Scientist: The binder covers a helical, largely acidic surface on a hemerythrin family protein from Rhodocyclales.

The target sequence is: MPENFKPLQWTDELATGVDVIDKQHKMLINILNDANRCFRDRGDRELQKKVIDDLLSYTVYHFDTEEELMETSGLGDISPDDELKHIHEHRAFTGKAREYQSAVHDGNSIDYESVFSFLNGWLVNHVMGTDKKLGAFLNSK

The starting design, an 81-residue minibinder, is: NEMTREEIIEEMRFYLERLLYIASLLAPIDSSYRRSAERLRARVNAINEDTSNEQREALLNRIIRHFIFYREELEEYLARQ

A model of the two together, with the target as the first chain:
Amino acid sequence: MPENFKPLQWTDELATGVDVIDKQHKMLINILNDANRCFRDRGDRELQKKVIDDLLSYTVYHFDTEEELMETSGLGDISPDDELKHIHEHRAFTGKAREYQSAVHDGNSIDYESVFSFLNGWLVNHVMGTDKKLGAFLNSK
Amino acid sequence: NEMTREEIIEEMRFYLERLLYIASLLAPIDSSYRRSAERLRARVNAINEDTSNEQREALLNRIIRHFIFYREELEEYLARQ
């Protein structure tokens, strides 16, 4: 089994079938991999700050896109439990990512393998489960 | 147990007001809490005479579930302080 902290590869298995979501997932993977390589290669502090800021900024933008799609599609009216499970996953990830961001900005080192095992694993699990369920709902409309 | 239109509206305002207040407490931690709560406020503001009581009840249920979720998020945050 490949080590789960190394840079991710896009595969078509990750596709949700919703063009905007899939495009943003590909971009998010690219941004996550840029941050991965920066911390793996022990980039300077300004670069570390930049890549973690860019990752969090794009993540928030992407989550806002999904949450808006849930709103306009009516998912929250039909299945508020599914809506809130999805939102909860977004808030949990963003909270953890802000902890990493604060540690970097405060000059604290982060545990590269632990952090990117978490970020990579979370992303794959979220995409393969919750985002695919959203994609299936959106495509059924 | 069927709620009247007026009872549903009153319950919506009660929970929405509290949801928005909790969102204001969580927003410094993550501004997404405010944005999500504002979407619900916009849905309530969009209610009109064509909205069925079934649709009103569904929105009320959704608001109540969001309120419970926000309360749990705030309680978890405060427990960590």

Colleague: All structures and outcomes here come from prediction, so real binding may differ.

Scientist: The first candidate has p.Arg35Tyr, in the binder's second helix. How does it fare?

Colleague: It ranks far lower than the start. Arg35 forms a salt bridge with target Asp64, and with tyrosine the model cannot settle on a placement for the binder. Losing that charge pairing is a likely cause.

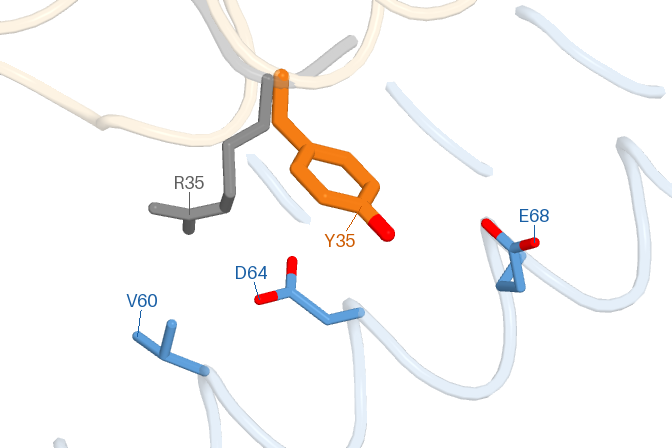
The p.Arg35Tyr swap, overlaid on the earlier pose near target Val60, Asp64 and Glu68, with the old side chain gray, the new one orange and target residues blue. Only one of the repeated predictions is pictured each time, with dashes for its possible hydrogen bonds; a bond that most other predictions lack is treated as absent in the text.

Scientist: And p.Arg65Gly, in the third helix?

Colleague: Predicted affinity decreases sharply. Arg65 rests against target Pro80 and pairs with Asp81. Glycine has no side chain for either job and may loosen the helix; the binding arrangement becomes uncertain.

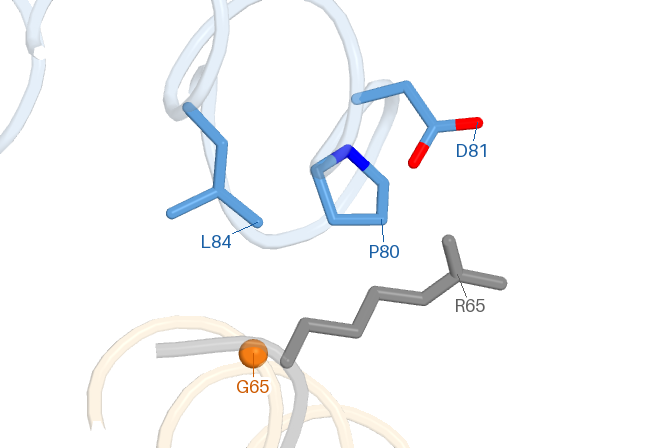
The p.Arg65Gly swap beside target Pro80, Asp81 and Leu84.

Scientist: What about p.Glu73Thr, further along that helix?

Colleague: It comes out behind in the prediction. Glu73 only grazes target His88 and Arg91. Threonine makes no lasting contact, and binder Phe69 slips off target Ile87, so the effect may be partly indirect.

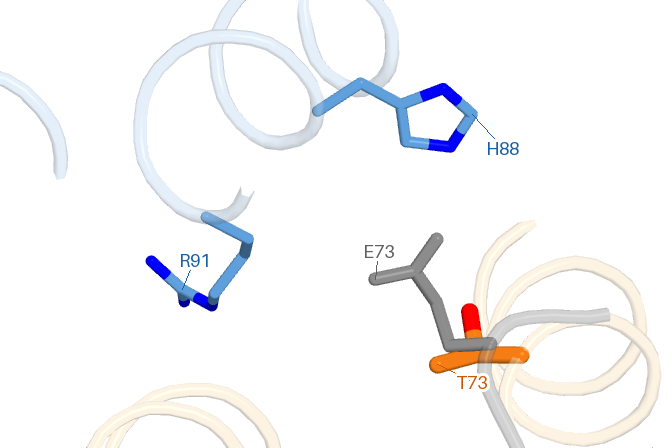
The p.Glu73Thr swap near target His88 and Arg91.

Scientist: Staying in the third helix, what does p.Arg62Asn do?

Colleague: The candidate ranks much lower. Arg62 lies against target Gly76 and bridges to Glu71, Asp77 and Glu83. Short, neutral asparagine presumably cannot satisfy that acidic cluster, and no reliable complex emerges.

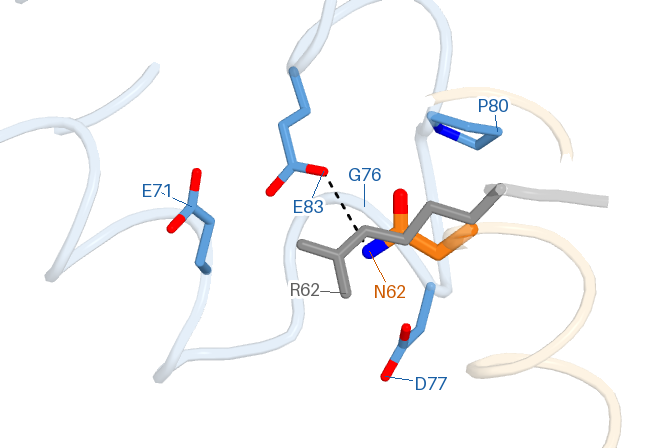
The p.Arg62Asn swap among target Glu71, Asp77 and Glu83.

Scientist: Suppose p.Arg35Glu and p.Phe69Arg come together.

Colleague: They come out far behind in the prediction, with no dependable binding position. Glutamate would face the like charge of target Asp64, while arginine replaces a ring nestled against target Leu84, Ile87 and His88. Either could be responsible.

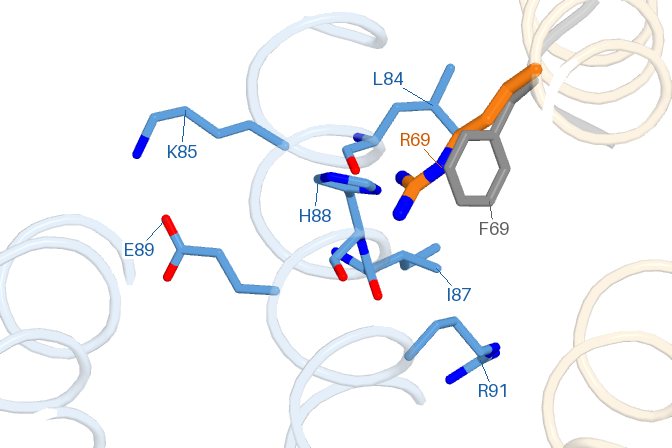
The p.Phe69Arg swap, overlaid on the earlier pose near target Leu84, Ile87 and His88.

Scientist: What happens with p.Arg65Lys?

Colleague: Predicted affinity increases, making this the running best. Lysine keeps the salt bridge to target Asp81 and the contact with Pro80, and also lies snugly against Asp81. Binder Arg62 now reaches Pro80 too. The slimmer positive side chain may simply fit better.

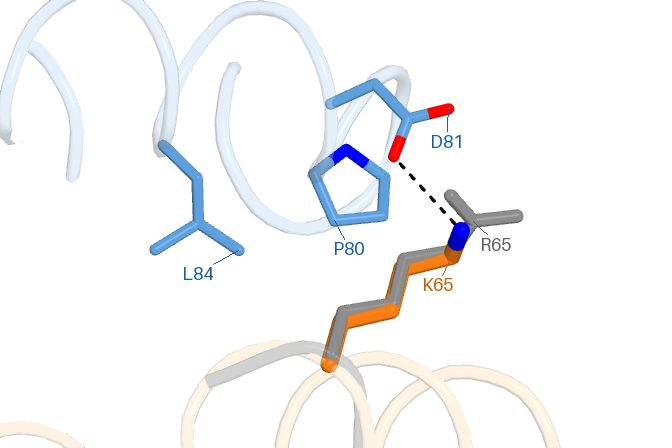
The p.Arg65Lys swap beside target Pro80 and Asp81.

Scientist: With Lys65 in place, how about p.Arg62Leu plus p.Phe69Trp?

Colleague: That ranks far below the running best, and the model is unsure where the binder sits. Leucine removes the charge facing target Glu71, Asp77 and Glu83, as asparagine does. Tryptophan might also crowd target Leu84 and His88, but the effects cannot be separated.

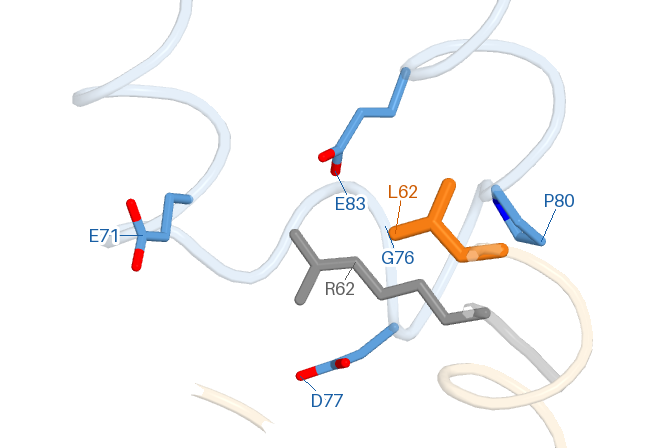
The p.Arg62Leu swap among target Glu71, Asp77 and Glu83.

Scientist: And p.Phe69Tyr?

Colleague: This one comes out ahead in the prediction and becomes the running best. The ring still leans on target Leu84 and His88, though no longer on Ile87, and gains a hydrogen bond to His88. Adding a hydroxyl seems to suit this partly polar patch.

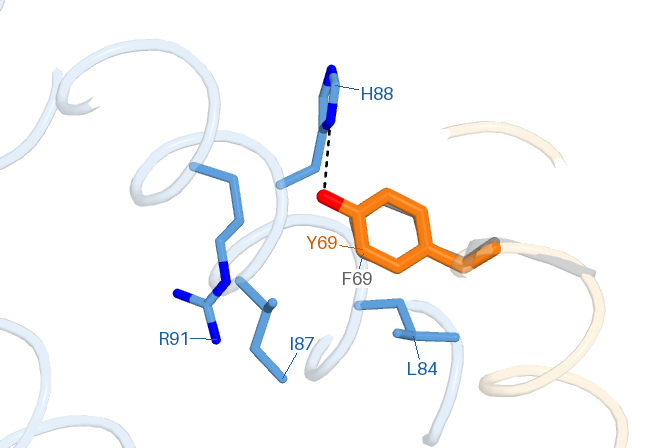
The p.Phe69Tyr swap near target Leu84, Ile87 and His88.

Scientist: Now take p.Arg39Val, in the second helix, with p.Lys65His.

Colleague: Predicted affinity decreases greatly. Arg39 forms salt bridges with target Asp64, Glu67 and Glu68, whereas valine merely touches Glu71. His65 stays against target Pro80 but has a hydrogen bond to Asp81 in place of the salt bridge. Both swaps shed positive charge, which probably outweighs new contacts such as binder Arg35 pairing with target Glu67.

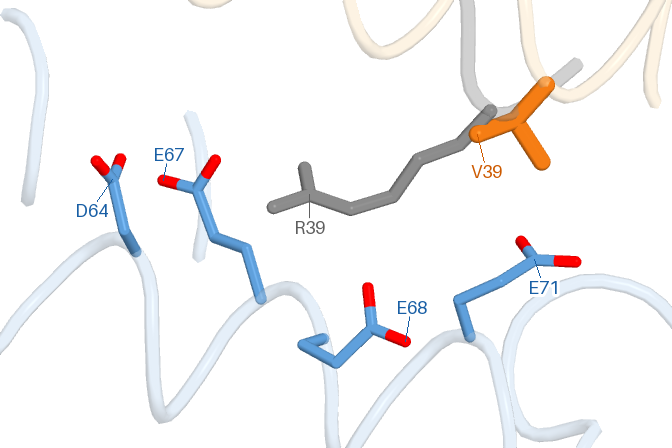
The p.Arg39Val swap facing target Asp64, Glu67, Glu68 and Glu71.

Scientist: What of p.Ile29Met and p.Asp30Tyr, where the first helix runs into a loop?

Colleague: The pair ranks much lower. Ile29 only brushes target Arg98, and Met29 makes a backbone hydrogen bond to it. However, Asp30's salt bridge to Arg98 disappears, with tyrosine lying against target Arg91, Thr94 and Gly95 instead. Binder Arg39 also loses target Glu67 and Glu68, and binder His66 loses Glu83, suggesting a wider disturbance.

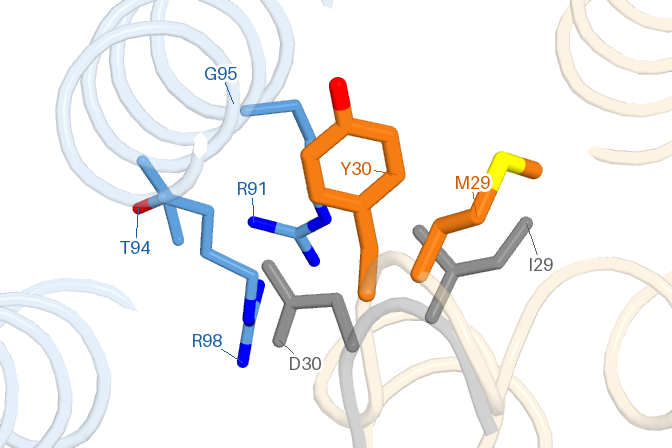
The p.Asp30Tyr and p.Ile29Met swaps near target Arg91, Thr94, Gly95 and Arg98.

Scientist: How does p.Glu73Lys compare?

Colleague: It ranks lower. Lysine skims target His88 and loses the faint contact with Arg91. Since threonine also falls behind, an acid near Arg91 may help, although such slight contacts explain little.

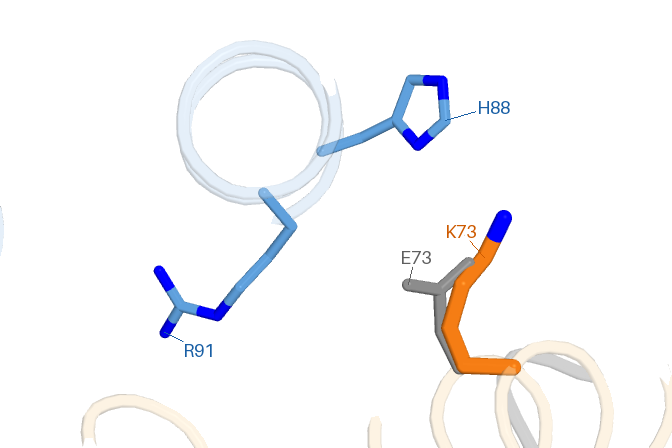
The p.Glu73Lys swap near target His88 and Arg91.

Scientist: And p.Arg39Lys combined with p.Tyr69Ala?

Colleague: It comes out well behind in the prediction, by a large margin. Lys39 keeps the salt bridge to target Glu68 but not those to Asp64 and Glu67. Ala69 touches target Leu84 but loses His88, and binder Arg43 stops pairing with target Glu71. Arginine's broad charged tip and tyrosine's ring may both be missed.

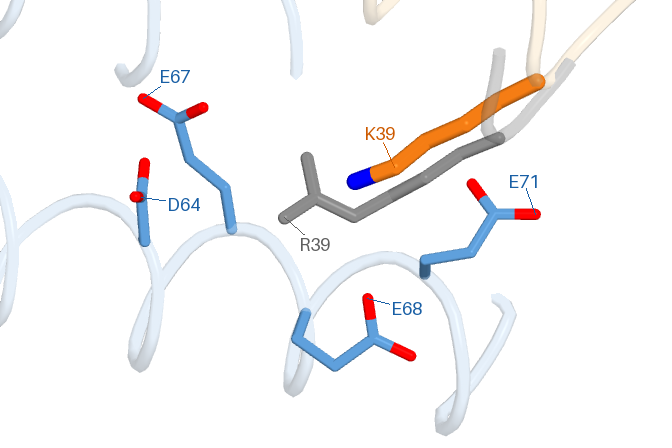
The p.Arg39Lys swap facing target Asp64, Glu67, Glu68 and Glu71.

Scientist: What does p.Ile29Ala do?

Colleague: Predicted affinity is about unchanged, so the running best stays. Ala29 gains a backbone hydrogen bond to target Arg98, while binder Arg39 loses target Asp64 and Glu68 and approaches the like-charged Arg91. Perhaps these effects offset each other.

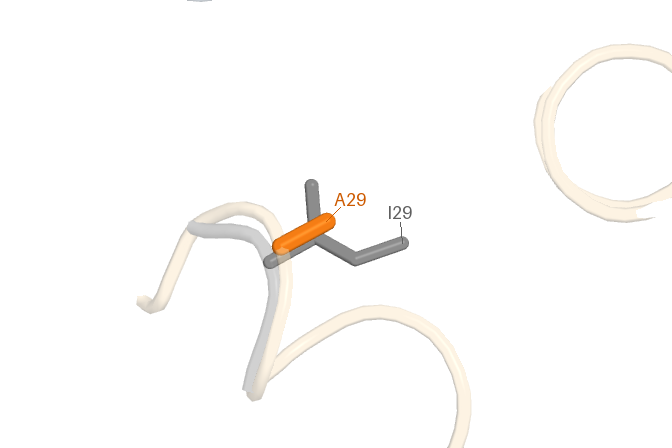
The p.Ile29Ala swap, with no target residue close enough to draw.

Scientist: And p.Met12Ile, in the first helix?

Colleague: It ranks about level and is not kept. Neither side chain has a lasting contact with the target.

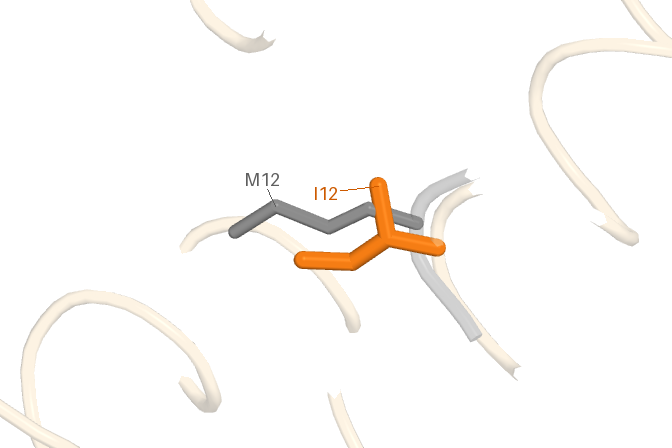
The p.Met12Ile swap, with no target residue within drawing range.

Scientist: How about p.Ala58Ile, in the third helix?

Colleague: The prediction is roughly a tie, leaving the running best as it is. Alanine hardly reaches target Asp77, and the larger isoleucine settles against it, but binder Arg39 loses its salt bridge to target Asp64.

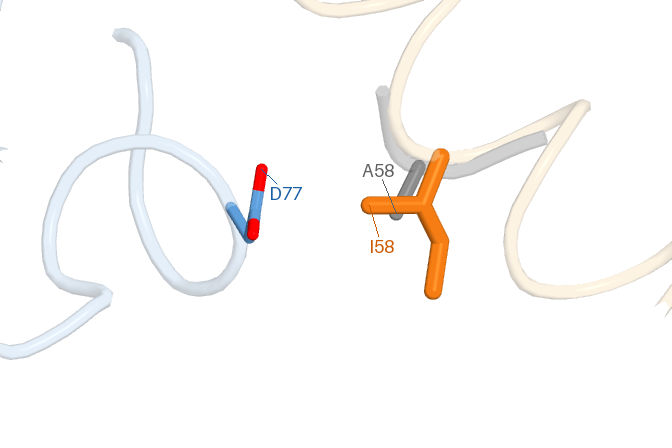
The p.Ala58Ile swap beside target Asp77.

Scientist: Does p.Glu11Arg change anything?

Colleague: Predicted affinity holds about steady, and the swap is dropped. This first-helix position stays clear of the target either way, so added positive charge seems of little use without a partner nearby.

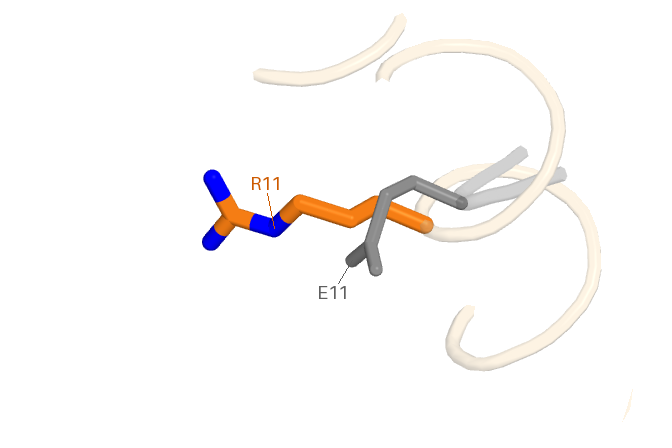
The p.Glu11Arg swap, with no target residue near enough to show.

Scientist: What about p.Ser36Gln, in the second helix, together with p.Ala58Ile?

Colleague: The candidate ranks higher and becomes the running best. Ser36 only skims target Glu67, Ile87 and Arg91. The longer glutamine lies against Ile87 and hydrogen-bonds to target Glu83, which binder His66 releases. Ile58 again meets target Asp77. Since that swap alone is neutral, glutamine probably drives the gain, though it may need Ile58 alongside.

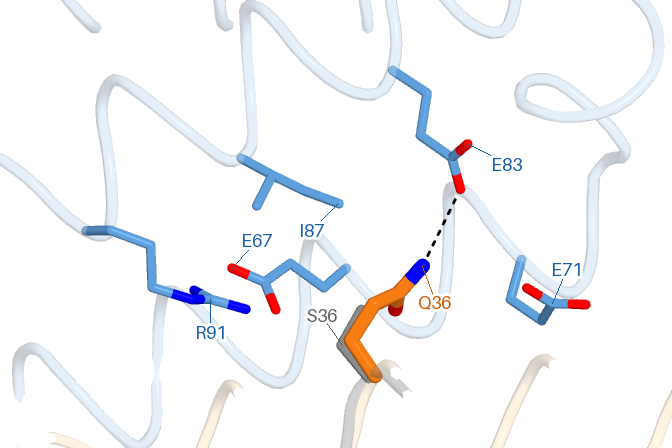
The p.Ser36Gln swap near target Glu67, Glu83, Ile87 and Arg91.

Scientist: Which design is best overall?

Colleague: That last candidate, carrying p.Ser36Gln, p.Ala58Ile, p.Arg65Lys and p.Phe69Tyr. It ranks far higher than the start, with a confidently predicted interface.

Its sequence is: NEMTREEIIEEMRFYLERLLYIASLLAPIDSSYRRQAERLRARVNAINEDTSNEQREILLNRIIKHFIYYREELEEYLARQ

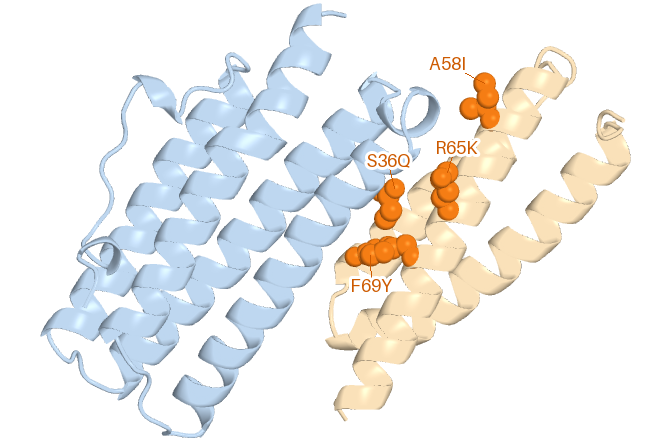
The whole final complex, with the target pale blue, the binder pale orange and side chains that differ from the start as orange spheres.

Scientist: So what does this target want from a binder?

Colleague: The predictions favor positive side chains placed directly against its acids. That means binder Arg35 for target Asp64; Arg39 for Asp64, Glu67 and Glu68; Arg62 for Glu71, Asp77 and Glu83; and Lys65 for Asp81. Binder Arg43 also pairs with target Glu71 and Asp77, though no swap probes it.

They also favor side chains that combine close fit with hydrogen bonding: binder Tyr69 at target Leu84 and His88, and probably Gln36 at target Glu83 and Ile87. Near the target's Arg98 and Arg91, acids appear preferable at binder positions 30 and 73.

Binder positions 11, 12, 29 and 58 tolerate the single swaps tried. The predictions argue against removing charge at 35, 62 or 65 and, less certainly because those swaps come in pairs, against replacing Asp30, Arg39 or the six-membered ring at 69.